The target is a plasmid stabilization protein from Actinomycetes, possibly a single domain of it.

Target sequence: MAERSRHPKKDVERALSRAEANQLKVEQNTNRGHKWGDVGCQDTDHAKKSVWSTPRNPGNHAKDLDKYTDGHKDHGR

Starting binder sequence: QNHHMSFDELIDDLLEDLLEASKNNQEGDAEQVTNYIEDDVAKEDDLDKIERTIRKTRRVLKKVKNKKIRRLVRRLIRSVIRILRRKRLNQ

Predicted structure:
């Protein structure tokens, strides 16, 4: 069980929690400068979705994360 | 930046992220990456590194097919050239 910190932008944190609730993998990468981490599909052949530390528009970034989740949430079946 | 993540390494990572976003048509991610590149260039004092960034970004533009992302990359190139010009005048 990997522990991650909360994302500092509330909208992004809600999208990350939603991804986890849909069995997607949320991985925090604290040493990558601008990047907070990734959201990954259970199918490892599928591209990951980047999670940015300080997105210029956090609400839009959260919507992009929700789109990724919706497109990938059933791929572990 | 000298020890673990040099400017050139940060730019290379960001340009790789830009290509990945382009392959996946992730337009929001591409825009965010171009914003980060512009911000990092604005802080950089080594003009040779900024010139290398322009050349690397032009090479990435050749590989980008998504119309909106191509427009973002062209805008970035113009912005970085403008920043380089300003910094040269201040030397």
């Amino acid at each position: 069980m990997a522990e991650r910190s909360r994302h500092p932008k509330k909208d992004v944190e809600r999208a990350l929690s939603r991804a986890e609730a849909n069995q997607l993998k949320v991985e925090q990468n604290t040493n990558r400068g601008h990047k907070w981490g990734d959201v990954g599909c259970q199918d490892t052949d599928h591209a990951k979705k980047s999670v940015w530390s300080t997105p210029r528009n956090p609400g839009n970034h959260a919507k992009d994360l929700d789109k990724y989740t919706d497109g990938h949430k059933d791929h572990g079946r | 930046q000298n020890h673990h993540m040099s400017f050139d390494e940060l730019i290379d990572d960001l340009l790789e992220d830009l290509l990945e976003a382009s392959k996946n048509n992730q337009e929001g991610d591409a825009e965010q990456v171009t914003n980060y590149i512009e911000d990092d260039v604005a802080k950089e004092d080594d003009l040779d590194k900024i010139e290398r960034t322009i050349r690397k970004t032009r090479r990435v533009l050749k590989k980008v097919k998504n119309k909106k992302i191509r427009r973002l990359v062209r805008r970035l190139i113009r912005s970085v050239i403008r920043i380089l010009r300003r910094k040269r005048l201040n030397q």

All structures and effects on binding described here are computed, and none has been tested experimentally.

## Round 1: D17E

Asp17, in the binder's first helix, rests against target Trp52. With D17E, predicted affinity rises. Glu17 keeps that contact and adds a salt bridge to target Lys35 and a hydrogen bond to Ser50, probably because the extra methylene brings the carboxylate within reach. The mutation is carried forward.

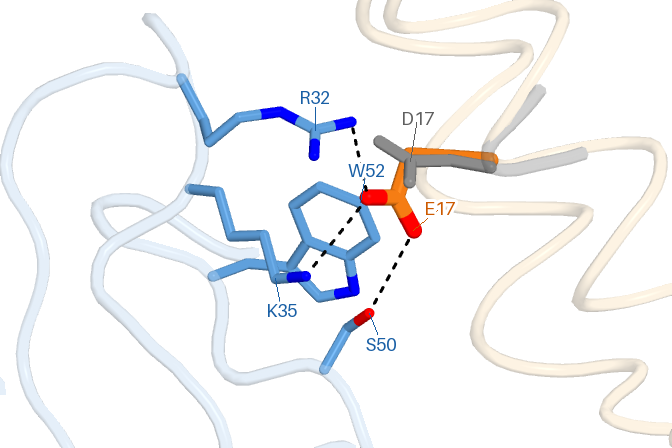
D17E, with the old side chain in gray, the new one in orange, and target Arg32, Lys35, Ser50 and Trp52 in blue. Only one of the repeated predictions is pictured each time, with dashes for its possible hydrogen bonds; the text goes by what most predictions agree on, which may be fewer bonds.

## Round 2: Y36M

Tyr36, in the binder's second helix, lies against target His34 and Trp52 and hydrogen-bonds to Thr54, including its backbone. Y36M ranks far worse than the best design so far. The model cannot place this variant reliably on the target. Methionine lacks both the ring and the hydroxyl, and either loss could be responsible.

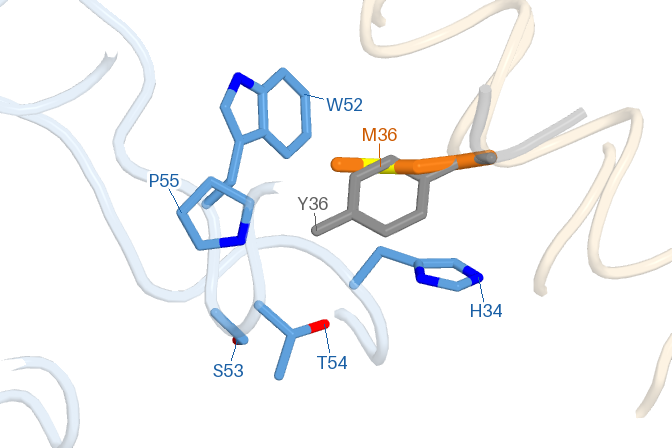
Y36M with target His34, Trp52, Ser53, Thr54 and Pro55.

## Round 3: M5D

Met5, in a loop near the binder's N-terminus, leans on target Arg32. M5D comes out behind in the prediction. Although its charge complements arginine, Asp5 makes no lasting contact with the target, which suggests that methionine's length and nonpolar surface are more useful here.

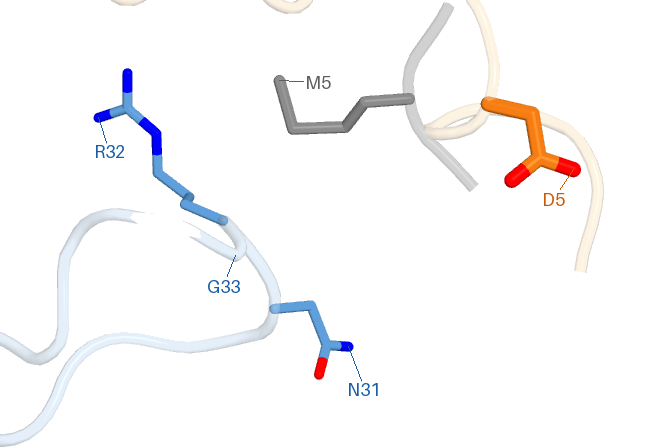
M5D with target Asn31, Arg32 and Gly33.

## Round 4: Q32H

Gln32, in the binder's second helix, sits against target Trp52 and Pro55 and hydrogen-bonds to the backbone of Arg56. The modelled interaction gets much weaker with Q32H, and no dependable binding arrangement emerges. A rigid imidazole may be unable to reach that backbone while fitting beside the tryptophan and proline.

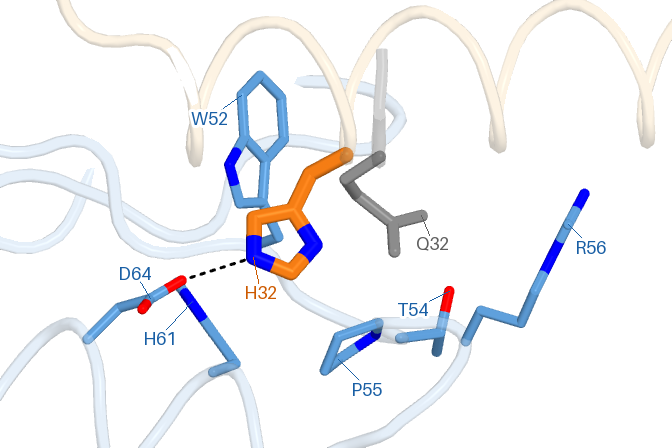
Q32H with target Trp52, Thr54, Pro55, Arg56, His61 and Asp64.

## Round 5: D40R

Asp40, further along the binder's second helix, hydrogen-bonds to His34 in a target loop. D40R is predicted to bind far more weakly, and its position on the target is uncertain. Arginine replaces a compact hydrogen-bond acceptor with a long, positive donor, probably a poor partner for this histidine.

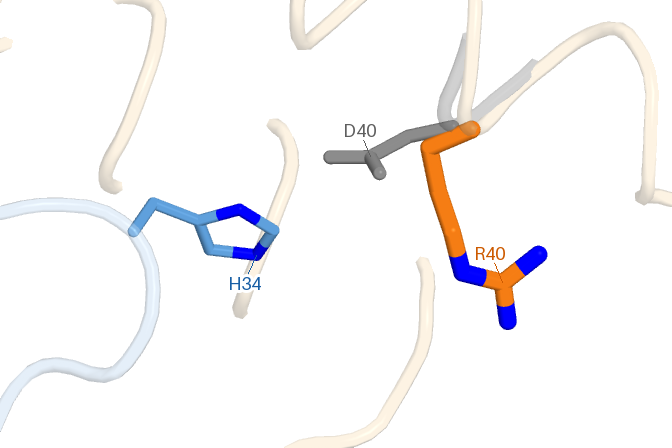
D40R with target His34.

## Round 6: D29F

Asp29, early in the binder's second helix, forms a salt bridge with target Lys49 and both touches and hydrogen-bonds to Trp52. Predicted affinity falls sharply with D29F, and the model settles on no trustworthy complex. Phenylalanine can supply neither polar interaction to these strand residues, which may explain the drop.

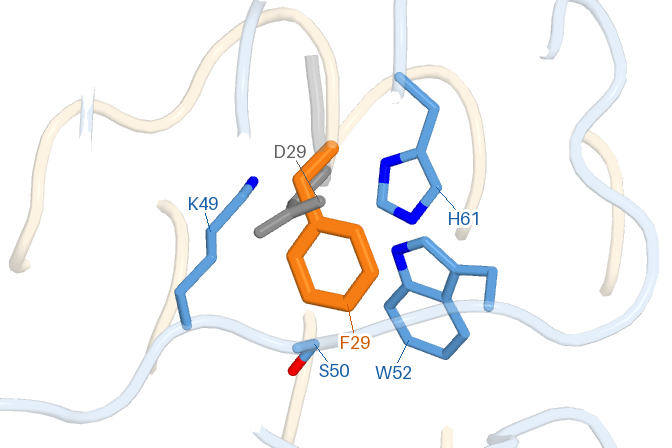
D29F, laid onto the earlier design's pose, with target Lys49, Ser50, Trp52 and His61.

## Round 7: D40T

D40T changes the binder aspartate that hydrogen-bonds to target His34. It comes out far behind in the prediction, with no reliable placement. Threonine is small and can hydrogen-bond, so bulk or positive charge alone cannot account for both results at this position. The carboxylate itself seems to matter.

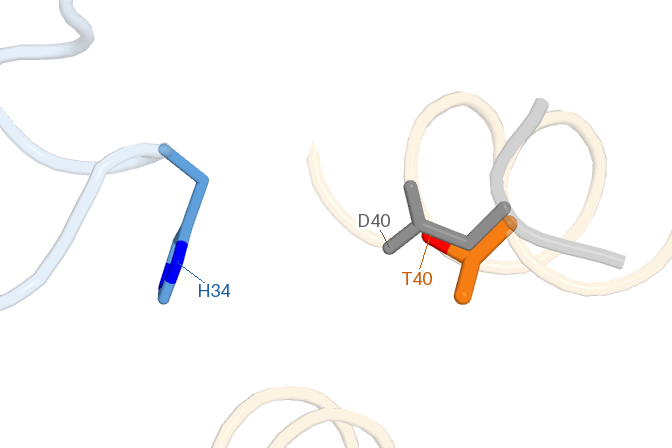
D40T with target His34.

## Round 8: E31D

Glu31, in the binder's second helix, has no persistent contact with the target. E31D ranks worse. Asp31 makes none either, while binder Asp40 gains some packing against target His34. These contacts do not explain the decline, though aspartate's lower helix propensity might contribute.

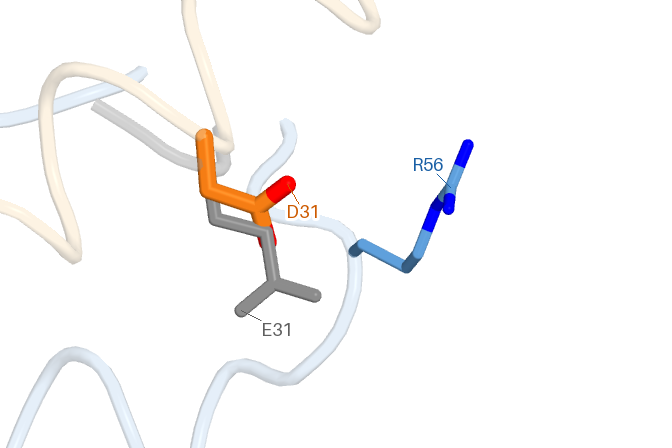
E31D with target Arg56.

## Round 9: L10R

Leu10, in the binder's first helix, only grazes target Gly33. With L10R, the modelled interaction becomes far weaker and the docking is uncertain. So slight a contact hardly explains this. Arginine may be repelled by the target's basic loop around Arg32 and Lys35, or leucine may support the binder's own fold.

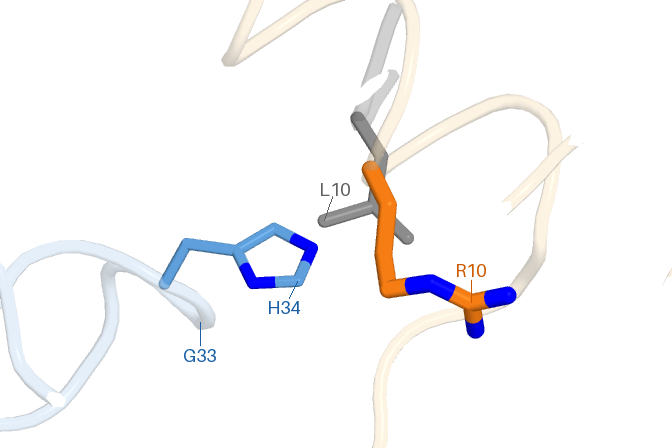
L10R with target Gly33 and His34.

## Round 10: D40W

D40W puts a large aromatic ring in place of the binder aspartate hydrogen-bonded to target His34. The variant ranks far worse and yields no credible bound structure. Arginine, threonine and tryptophan differ widely, so their shared loss of the carboxylate is the simplest explanation.

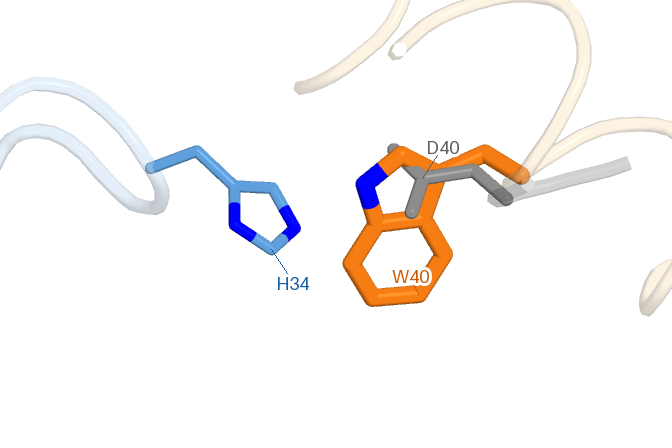
D40W with target His34.

## Round 11: N24E

Asn24, late in the binder's first helix, touches Ala47 in a target loop. N24E is predicted to bind more weakly. Glu24 retains that contact, and binder Gln26 gains a hydrogen bond to target Lys49. The new charge finds no partner, but the contacts give no clear reason for the loss.

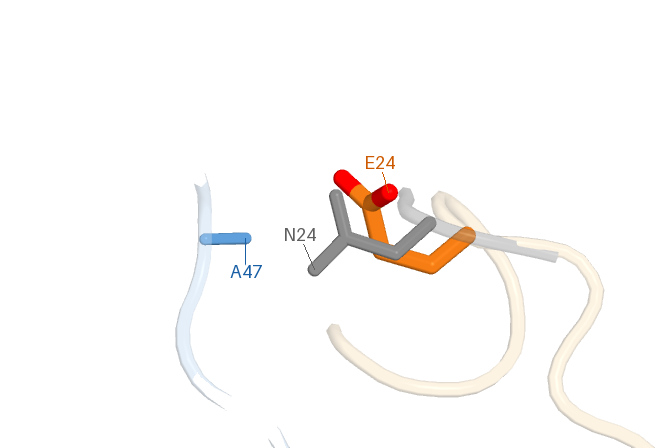
N24E with target Ala47.

## Round 12: G28N

Gly28, in the binder's second helix, just brushes Asp64 in a target helix. G28N leaves predicted affinity about the same. Asn28 meets Asp64 and hydrogen-bonds to it, but the cost of shedding water from these polar groups may cancel the benefit. Gly28 is retained.

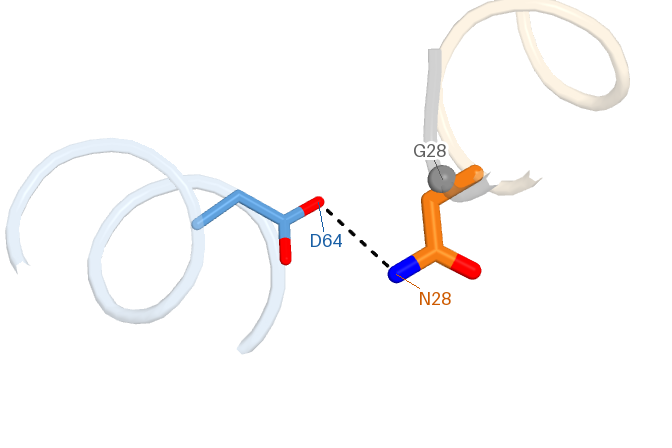
G28N with target Asp64.

## Round 13: D29I

D29I replaces binder Asp29, the partner of target Lys49 and Trp52, with a branched hydrocarbon. It finishes far behind in the prediction, and how it would dock is unresolved. Like phenylalanine, isoleucine cannot form the salt bridge or hydrogen bond, which is the likely cause.

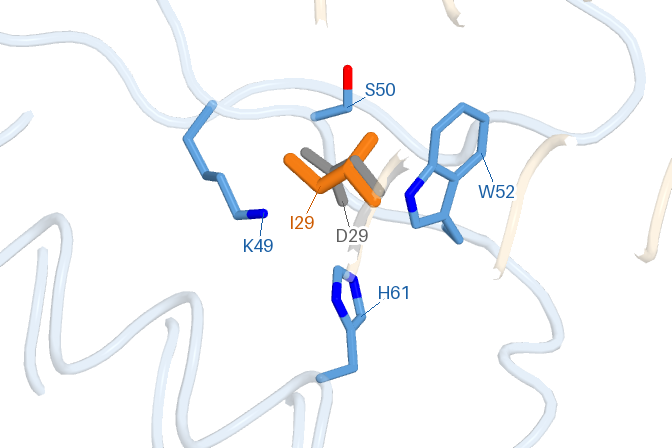
D29I, laid onto the earlier design's pose, with target Lys49, Ser50, Trp52 and His61.

## Round 14: D29V

D29V puts a side chain close to aspartate in size at the binder position contacting target Lys49 and Trp52. Predicted affinity drops steeply, and no convincing complex forms in the model. Nonpolar residues of differing size all fare poorly here, pointing to lost charge and hydrogen bonding more than to crowding.

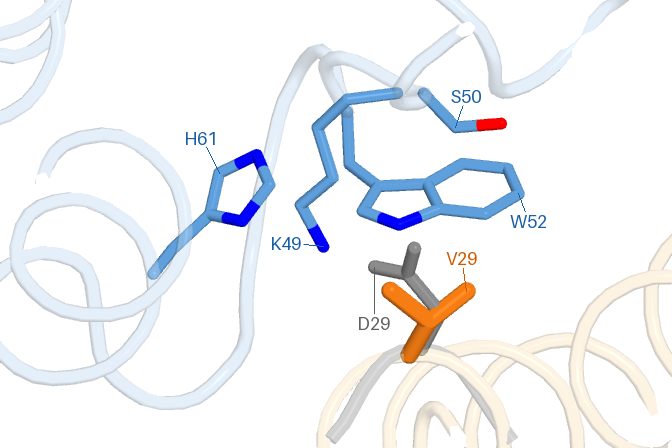
D29V, laid onto the earlier design's pose, with target Lys49, Ser50, Trp52 and His61.

## Round 15: N35F

Asn35, in the binder's second helix, lies alongside Arg56 in a target loop and hydrogen-bonds to it. N35F is predicted to bind much more tightly. Phe35 gives up the hydrogen bond but stays against Arg56, where its broad ring plausibly offers more surface and a cation–π interaction. It joins Glu17 in the best design so far.

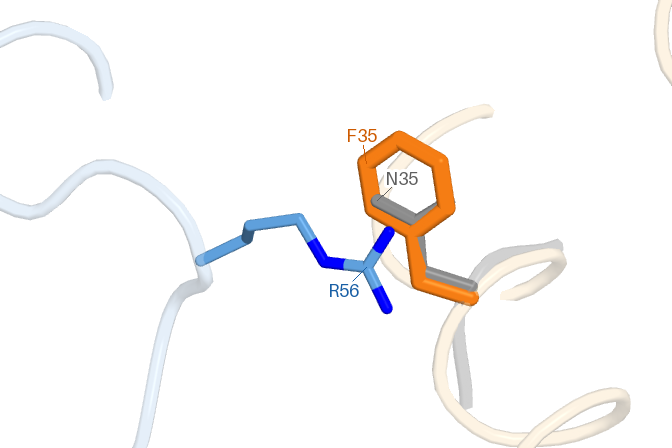
N35F with target Arg56.

## Round 16: E20K

Glu20, in the binder's first helix, holds no stable contact with the target. E20K ranks better than the best design so far. Lys20 forms a salt bridge with target Asp38 and hydrogen-bonds to Ser50 and the backbone of Lys48. These gains apparently outweigh its closeness to the target's like-charged Lys35, and the mutation is kept.

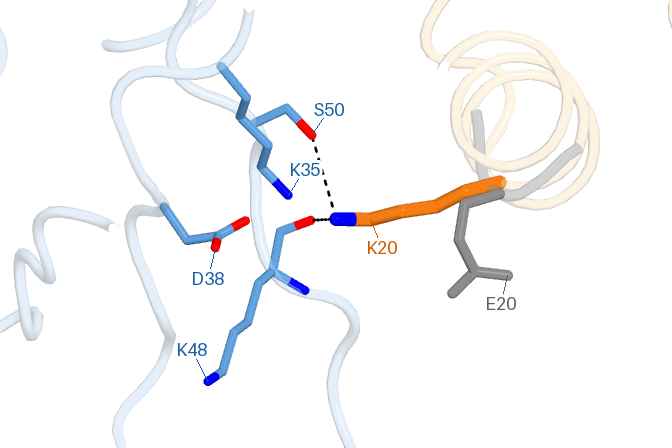
E20K with target Lys35, Asp38, Lys48 and Ser50.

## Final design

The best design overall is D17E/E20K/N35F. It ranks far better than the starting binder, and its interface is predicted with confidence.

Final binder sequence: QNHHMSFDELIDDLLEELLKASKNNQEGDAEQVTFYIEDDVAKEDDLDKIERTIRKTRRVLKKVKNKKIRRLVRRLIRSVIRILRRKRLNQ

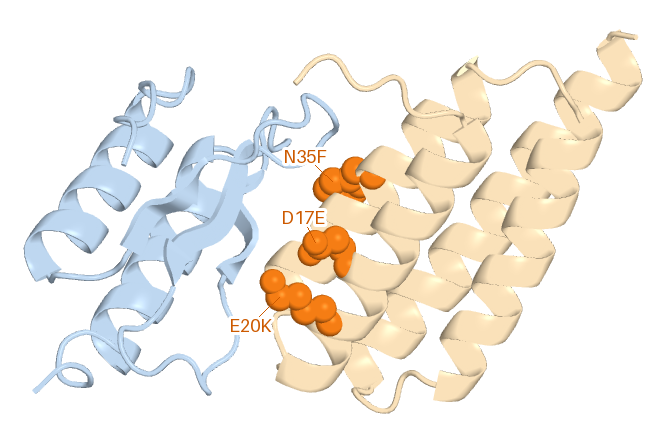
The whole final complex, with the target in pale blue, the binder in pale orange, and side chains that differ from the start as orange spheres.

## What the target wants

The predictions favor a binder that surrounds target Trp52, here with Glu17, Asp29, Gln32, Val33 and Tyr36, and meets target His34 with Leu14, Tyr36 and Asp40. Leu14 and Val33 supply nonpolar contact but are not varied in these rounds.

On the binder's second helix, the model prefers carboxylates at 29 and 40, facing target Lys49 and His34. It also favors a flexible amide at 32 for the target's Arg56 backbone, a hydroxyl-bearing ring at 36 for Thr54, and an aromatic face at 35 against the Arg56 side chain. On the first helix, it favors an acid at 17 long enough to reach target Lys35, and a lysine at 20 to pair with target Asp38.

The predictions argue most strongly against nonpolar residues at binder position 29, removing the carboxylate at 40, methionine at 36, histidine at 32 and arginine at 10. Aspartate at 5 or 31 and glutamate at 24 carry smaller predicted penalties, so acidity alone does not help against this basic surface. Added charges fare well in the model where they reach a specific partner.